User: The target is a DUF600 domain-containing protein from Pseudoalteromonas: MNMYTTIDAIPQQLGQYLYQYIDQAWFEAELILEQTETTYDCWAYYFPMEAPLEQIDISVSDDIAALFKLLYDHGINSQPEQWQRVIFNIKPSGQFSINFEKDNDDDVDA

The starting antibody Fv is: VH: EVKLLESGPGLVAPSESLSITCTISGFKLSRSVLSWIRQPPGKGLEWLGVIRLRSGTYFNSLFKSRLSITRDNSKSQVFLEMDSLQTDDTAMYYCAKLGLRGTISYWGQGTSVTVSS VL: EIVMTQSPKFMSTSIGDRVNITCKATQNVGDYLTWYQQKPGQSPQALIFLSSYTVTGVPARFTGSGSGTDFTLTINNVKSEDLADYFCLQSFSYMQTFGSGTKLEIK

Co-folded model of the target and the binder:
């Protein structure tokens, strides 16, 4: 029997994953997926309340990266633009946002 | 330890071009957002532009026609190019690392540029 | 473009005084407001971020308040080392803007 991952359930799974690595008071955490021509990169970090200018890395498992990739692919199919990345932002309250970004067209030579 | 170090020409003749290199250490440039800011002598801070992840750039509209910001992730360097300098482009030029909510978390020490004949 | 109107431009004060510096934004910037201190000959350093949170290591006499369009930096019990320029920065838009600055002098 195949297990199905619904798109609506992904944000909660991403948030739960990030929470397990945060062992102190914190402001925000982010998980980023960057799409390249042939593959993608995925990384995460948070900002601790004790040192809010510092960015502390969170290791991203292959399973979480694949989940986030599913969310990304769904988003670009729903709004067909040439997006380059998606950013999952979450706060201690559980409030989150998901934002798709693309590079500026006038930066084509980079 | 996060560090940013600007290196520029010091003195530039009017109508010439400026090139400043920001060399970073203590973080991955490819996963970071950096800004350029300048400060004319005795004046306030002017935001010039930002280079986001990979190569996305946005510029202050007042300088957009003269500015280019690029990066070389393998060298951990970001470059500011500015064309057609005039004497009022004399300033301290800073590179800076953005963090939480776009806050400028770390500033370089700055490099002084004087535009004079 | 979001304009940040900072006041006063110049303030002369005495050790032990309480100082208020204000920034007003032309648009709602939420809490995307940072206060910087720049001592003579130095790069700016963050004092307060997210309008009201103190950066680690900054003395408790520095506090920030406000949200939306009106923001205040308060320096309680001013000390001689507080001689500096002070700036706000909005980071709500990716085109960020600084306040014009406040020069604080100690009598």
């Amino acid at each position: 029997m195949n297990m199905y991952t619904t798109i609506d359930a992904i944000p909660q799974q991403l948030g739960q994953y990030l929470y397990q690595y945060i062992d102190q008071a914190w402001f925000e955490a982010e998980l980023i997926l960057e799409q390249t021509e042939t593959t993608y990169d995925c990384w995460a970090y948070y900002f601790p309340m004790e040192a809010p200018l510092e960015q502390i890395d969170i290791s991203v498992s292959d399973d979480i990266a694949a989940l986030f990739k599913l969310l990304y692919d769904h988003g670009i199919n729903s709004q067909p633009e040439q997006w380059q990345r998606v950013i999952f932002n979450i706060k201690p309250s559980g409030q989150f946002s998901i934002n798709f970004e693309k590079d500026n067209d006038d930066d084509v030579d980079a | 330890e996060v560090k940013l170090l600007e290196s520029g020409p010091g003195l530039v003749a009017p109508s010439e071009s400026l090139s400043i290199t920001c060399t970073i250490s203590g973080f991955k440039l490819s996963r970071s957002v950096l800004s350029w800011i300048r400060q004319p002598p005795g004046k306030g801070l002017e935001w010039l532009g930002v280079i986001r992840l990979r190569s996305g750039t946005y510029f202050n509209s007042l300088f957009k026609s003269r500015l280019s910001i690029t990066r070389d992730n393998s060298k951990s360097q970001v470059f500011l190019e500015m064309d057609s300098l005039q004497t009022d482009d004399t300033a301290m030029y800073y590179c800076a690392k953005l963090g939480l909510r776009g806050t400028i978390s770390y500033w370089g020490q700055g490099t002084s540029v004087t535009v004079s004949s | 473009e979001i304009v940040m109107t900072q006041s006063p431009k110049f303030m002369s004060t005495s050790i032990g005084d309480r100082v208020n510096i204000t920034c007003k934004a032309t648009q709602n910037v939420g809490d995307y407001l940072t206060w910087y201190q720049q001592k003579p000959g130095q790069s700016p350093q963050a004092l307060i971020f997210l309008s009201s949170y103190t950066v680690t290591g900054v003395p408790a006499r520095f506090t920030g308040s406000g949200s939306g369009t009106d923001f205040t930096l308060t320096i309680n019990n001013v000390k001689s080392e507080d001689l500096a320029d002070y700036f706000c920065l909005q980071s709500f838009s990716y085109m960020q803007t600084f306040g014009s600055g406040t020069k604080l002098e100690i009598k």

Where is the site?

Advisor: It spans target strands carrying F27, E28, E34, D41, W43, F47, R85 and E101, the loop from M49 to Q55, and the acidic tail. Numbering is sequential along each chain, with no antibody scheme applied. All structures and binding changes here are computed, and none is confirmed by measurement.

User: The starting design is our first reference. VL F49, in the framework, packs against target F27 and P52. How does F49M affect the favourability of binding?

Advisor: It is predicted to go up, so the mutation joins the reference. Methionine lies against target P52 and L53, perhaps fitting that loop better than a rigid ring. Elsewhere, VH R54 pairs with target D103, VH K97 hydrogen-bonds to target Q55, and VL Y53 to the target M49 backbone.

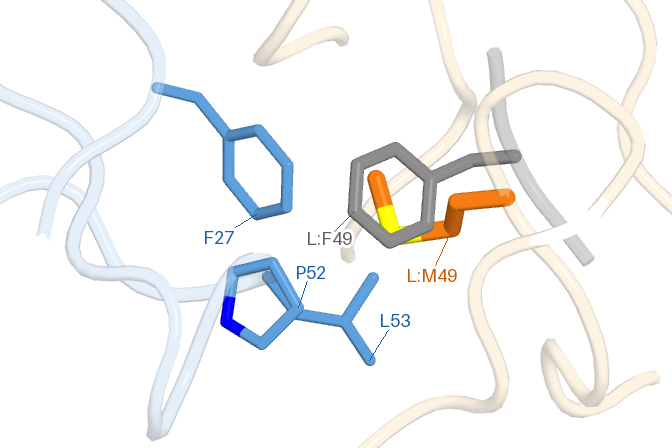
VL F49M near target F27, P52 and L53, with the old side chain gray, the new one orange and the target blue. These views use one predicted model apiece and draw its polar contacts as dashes; only those that persist from model to model count as bonds in the text.

User: VL Y32, in CDR-L1, has no lasting target contact. Tell me if Y32D compromises binding.

Advisor: It doesn't; predicted binding strengthens, and the reference now carries both mutations. Aspartate makes no lasting contact either, and VL Y53 stops packing on target M49, so the contacts don't explain the gain.

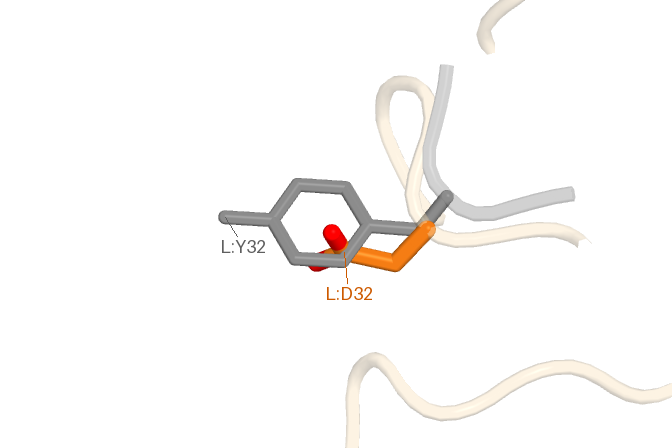
VL Y32D, with no target residue near enough to draw.

User: VH S55, in CDR-H2, grazes target D103. Is S55R harmful or helpful to the complex?

Advisor: Neither; it is modelled as roughly neutral and is not kept. Arginine finds no stable partner, despite the acids nearby.

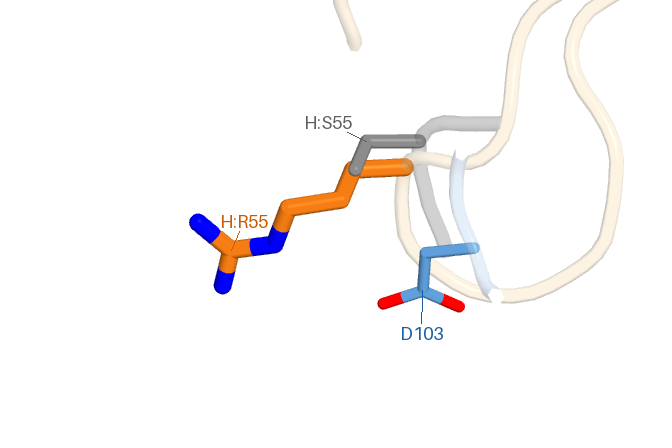
VH S55R beside target D103.

User: VH Y58, in CDR-H2, rests on target D105, D106 and V108, and its backbone hydrogen-bonds to D106. What does Y58W do to binding?

Advisor: Predicted binding is essentially unaffected, so tyrosine stays. Tryptophan rests on target N104 and D106, while VH K64 gains a salt bridge to D106. The tail seems to trade one set of contacts for another.

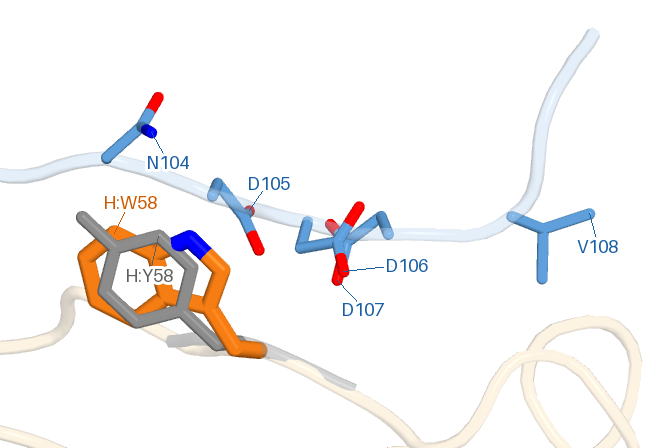
VH Y58W with target N104 through V108.

User: VH G56, in the same loop, only brushes target D103. Does G56D compromise binding?

Advisor: No, computed binding is intact but no better, so the reference stands. Aspartate forms a salt bridge with target R85 and a hydrogen bond to the N104 backbone, but sits close to the like charges of E101 and D103. VH R54 also loses its bridge to target E34. Gains and costs plausibly cancel.

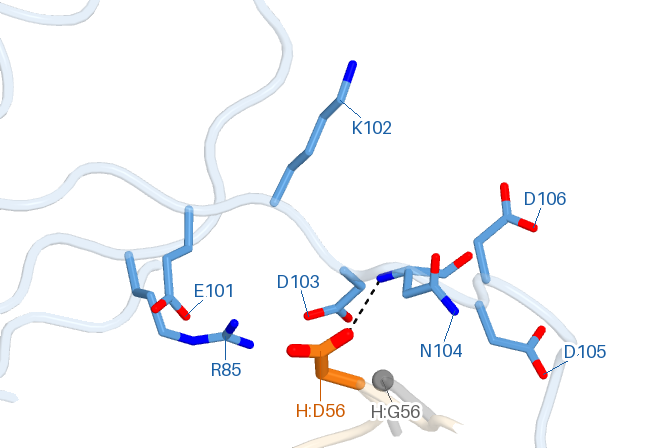
VH G56D among target R85, E101, D103 and N104.

User: VL V55, in CDR-L2, packs against target L53. Is V55L harmful or helpful?

Advisor: Roughly neutral in the prediction, so valine remains. Leucine reaches target P52 as well as L53, while VL T56 stops packing on target E50. Either aliphatic side chain appears adequate.

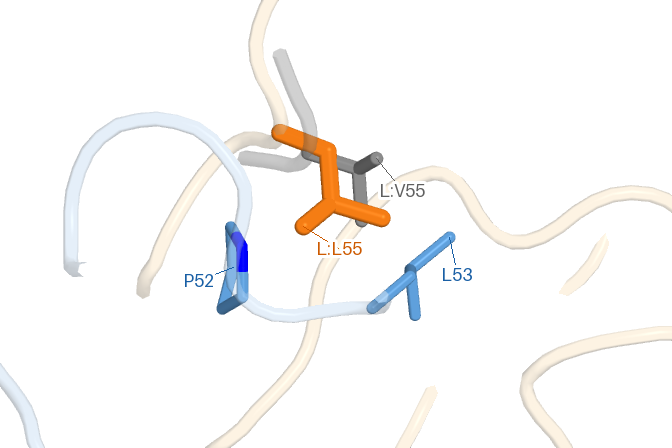
VL V55L beside target P52 and L53.

User: VH R52, in CDR-H2, forms a salt bridge with target E101. How does R52S affect binding?

Advisor: Predicted favourability goes down, and the reference keeps arginine. Serine holds no target contact, so the cost may come from losing the long side chain, its charge, or both.

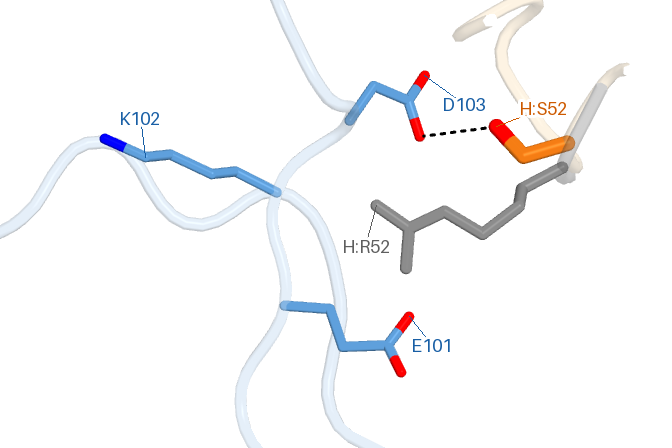
VH R52S near target E101, K102 and D103.

User: VL L50, in CDR-L2, lies against target F27. Tell me if L50Y compromises binding.

Advisor: Yes, modelled binding is weaker, so leucine stays. Tyrosine still meets F27, and VL Y53 regains its packing on target M49, so the contacts give no clear cause. The larger ring may simply fit less comfortably.

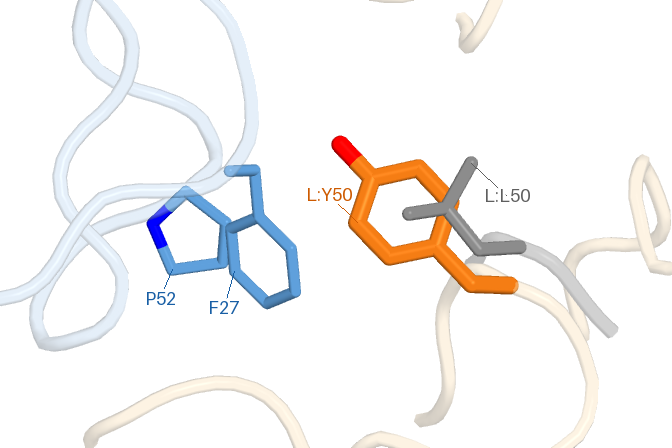
VL L50Y with target F27 and P52.

User: VL T56, in CDR-L2, packs on target E50 and hydrogen-bonds to its backbone. Is T56R harmful or helpful?

Advisor: Neither, by prediction, and it is set aside. Arginine exchanges those contacts for packing on target A51 and a salt bridge to E54, apparently an even trade.

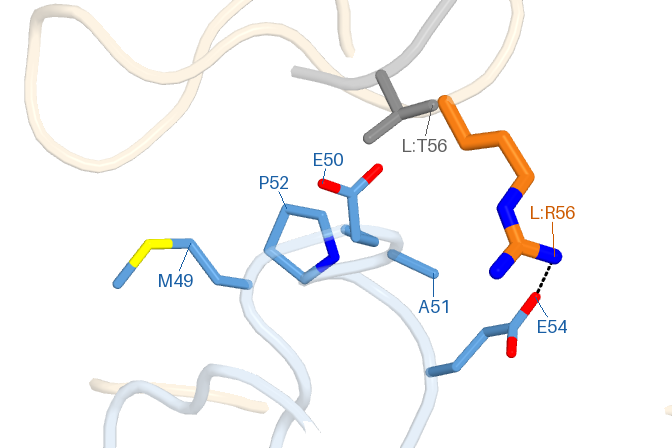
VL T56R near target E50, A51 and E54.

User: VH T57, in CDR-H2, hydrogen-bonds to target D106. How does binding respond to T57H?

Advisor: It is expected to stay about level, so the reference is unchanged. Histidine instead makes a backbone hydrogen bond with target N104, again suggesting an adaptable tail.

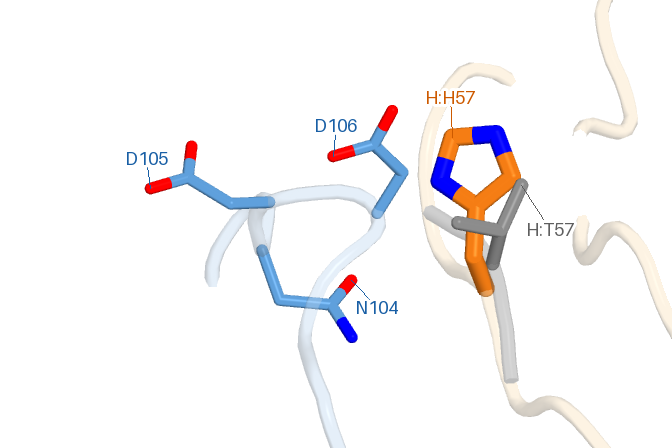
VH T57H beside target N104, D105 and D106.

User: Back to VL T56 and its hold on target E50. Does T56S compromise binding?

Advisor: No, predicted binding holds without improving, so threonine remains. Serine keeps the hydrogen bond to the E50 backbone but loses the packing, suggesting that the methyl group adds little.

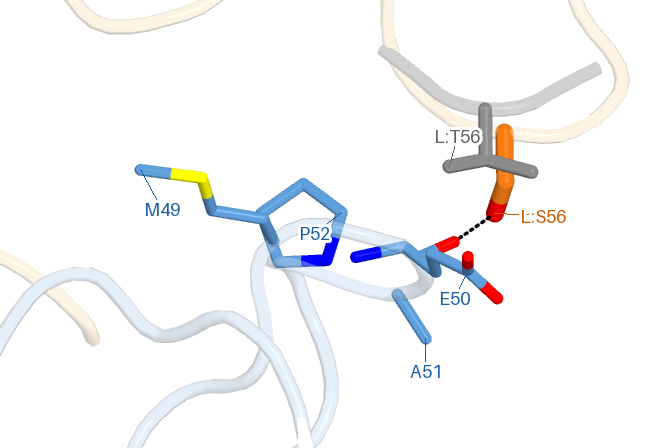
VL T56S near target M49 through P52.

User: VH R31, in CDR-H1, forms a salt bridge with target D41 and packs against W43. Is R31D harmful or helpful?

Advisor: Harmful, by a large predicted margin, and it is dropped. Aspartate still touches W43 and makes a backbone hydrogen bond with target Q55, but lies near the negative charge of target D57. The binder shifts position, with VH R54 now pairing with D41. Replacing attraction with repulsion probably unsettles this acidic patch.

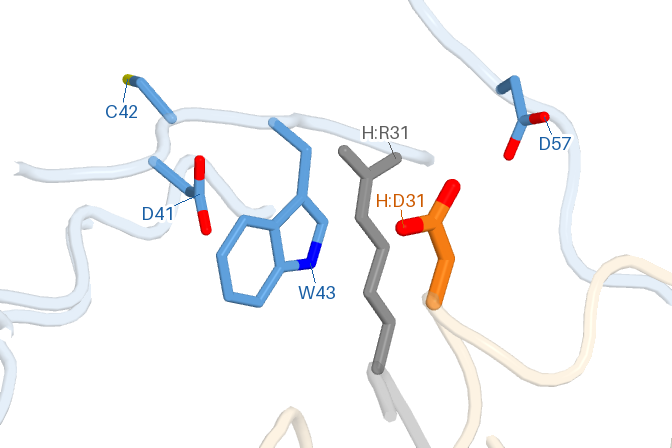
VH R31D with target D41, W43 and D57.

User: VH L100, in CDR-H3, nestles against target F27, E28 and F47. How does L100Y affect the favourability of binding?

Advisor: It falls sharply in the prediction, so leucine stays. Tyrosine touches the same residues and hydrogen-bonds to E28, but VH R101 loses its salt bridge to that glutamate. The bulkier, more polar side chain likely crowds the spot and competes with its neighbour.

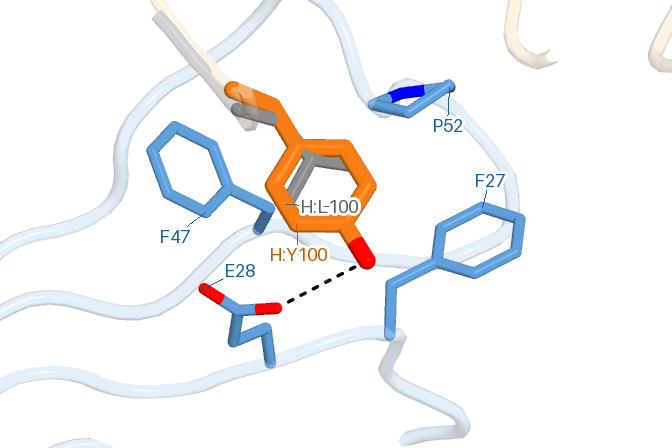
VH L100Y among target F27, E28 and F47.

User: VL Y94, in CDR-L3, makes only glancing contact with target E101. Tell me if Y94A compromises binding.

Advisor: No, computed binding is about the same, and the mutation is not carried forward. Alanine has no lasting contact. VH R52 loses its bridge to target E101 while VH Y106 gains packing on target L53, so either these offset each other or the bridge is worth little.

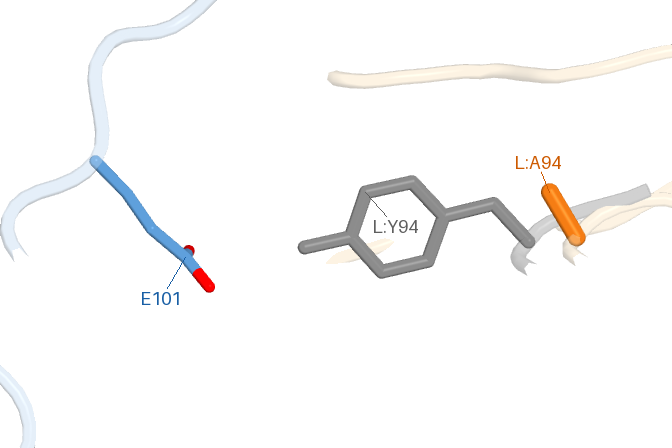
VL Y94A near target E101.

User: VH S105, in CDR-H3, sits against target L53. Is S105R harmful or helpful?

Advisor: It is predicted to be very harmful, so serine remains. Arginine keeps the L53 contact and bridges to target E54, which VH Y106 also hydrogen-bonds, while VL T56 stops packing on target E50. The contacts alone don't explain so large a loss; a long, charged side chain may be hard to accommodate beside L53.

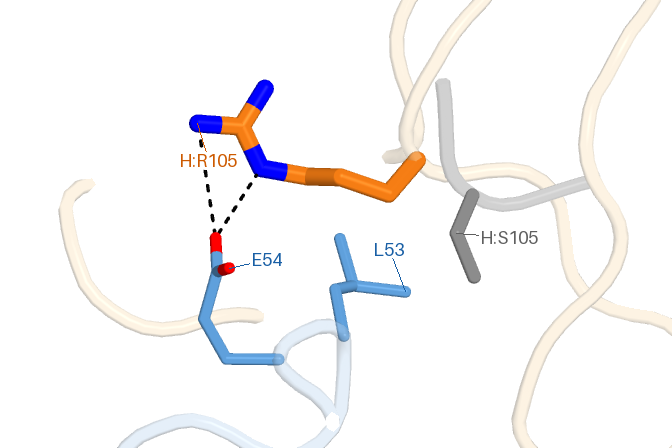
VH S105R beside target L53 and E54.

User: VH R54, in CDR-H2, packs on target E34 and forms a salt bridge with it. What happens to binding with R54G?

Advisor: Predicted favourability goes up, and the mutation joins the reference. Glycine just skims target E34, R85 and D103, but its neighbours engage: VH S55 hydrogen-bonds to D103, and VH L53 adds packing on target W43 and a backbone hydrogen bond with R85. Glycine may let the loop settle closer, and it removes a positive charge near R85.

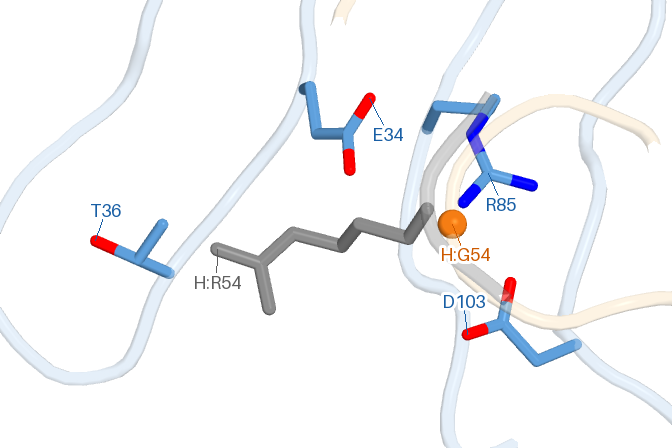
VH R54G with target E34, R85 and D103.

User: In this reference, VH R52 still pairs with target E101. Does R52L compromise binding?

Advisor: No, modelled binding is about level, and arginine is retained. Leucine makes no stable target contact, yet it avoids the penalty seen with serine. Bulk may matter more than charge here, although the reference has changed between those rounds, which clouds the comparison.

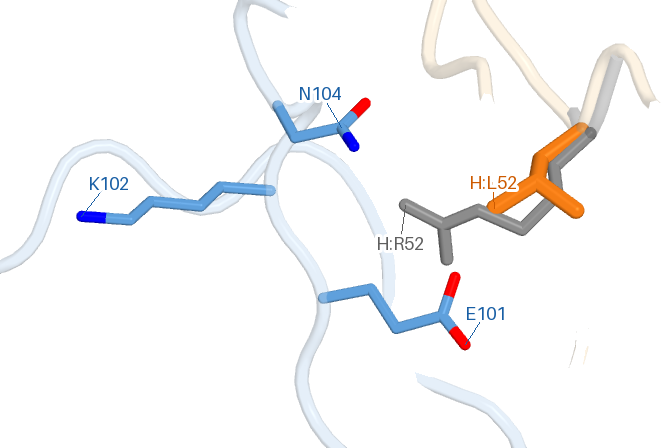
VH R52L near target E101, K102 and N104.

User: Which design comes out best overall?

Advisor: The one with VL F49M + VL Y32D + VH R54G, predicted to bind far better than the start, with a confidently modelled interface: VH: EVKLLESGPGLVAPSESLSITCTISGFKLSRSVLSWIRQPPGKGLEWLGVIRLGSGTYFNSLFKSRLSITRDNSKSQVFLEMDSLQTDDTAMYYCAKLGLRGTISYWGQGTSVTVSS VL: EIVMTQSPKFMSTSIGDRVNITCKATQNVGDDLTWYQQKPGQSPQALIMLSSYTVTGVPARFTGSGSGTDFTLTINNVKSEDLADYFCLQSFSYMQTFGSGTKLEIK

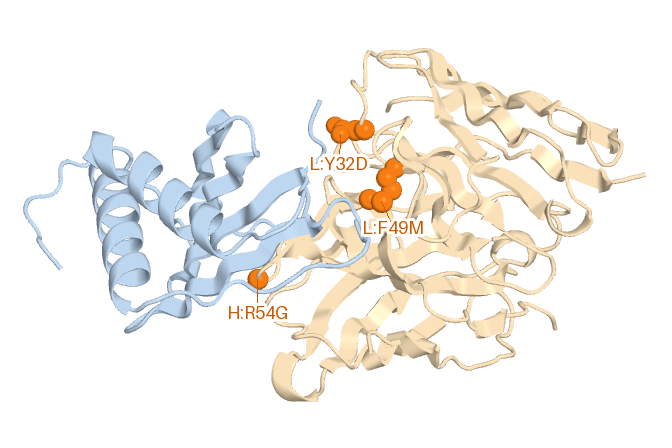
The final complex, with the target pale blue, the binder pale orange and the side chains that differ from the start as orange spheres.

User: What does this target want from a binder?

Advisor: The predictions favour compact or flexible hydrophobic side chains around target F27, F47, P52 and L53: leucine at VH 100 and VL 50, methionine at VL 49, and valine or leucine at VL 55. They also favour a small residue at VH 105, arginine at VH 31 facing target D41 and W43, and an undisturbed salt bridge from VH R101 to target E28. In CDR-H2 they prefer glycine at VH 54 and a sizeable side chain at VH 52. Aspartate is preferred to tyrosine at VL 32 for reasons that remain unclear, while VL 56 and VH 55 to 58 tolerate the changes tried.

The things to avoid are tyrosine at VH 100 or VL 50, an acid at VH 31, serine at VH 52 and arginine at VH 105. Although the site is acidic, no added arginine improves predicted binding, so a new salt bridge is not enough reason to make a mutation.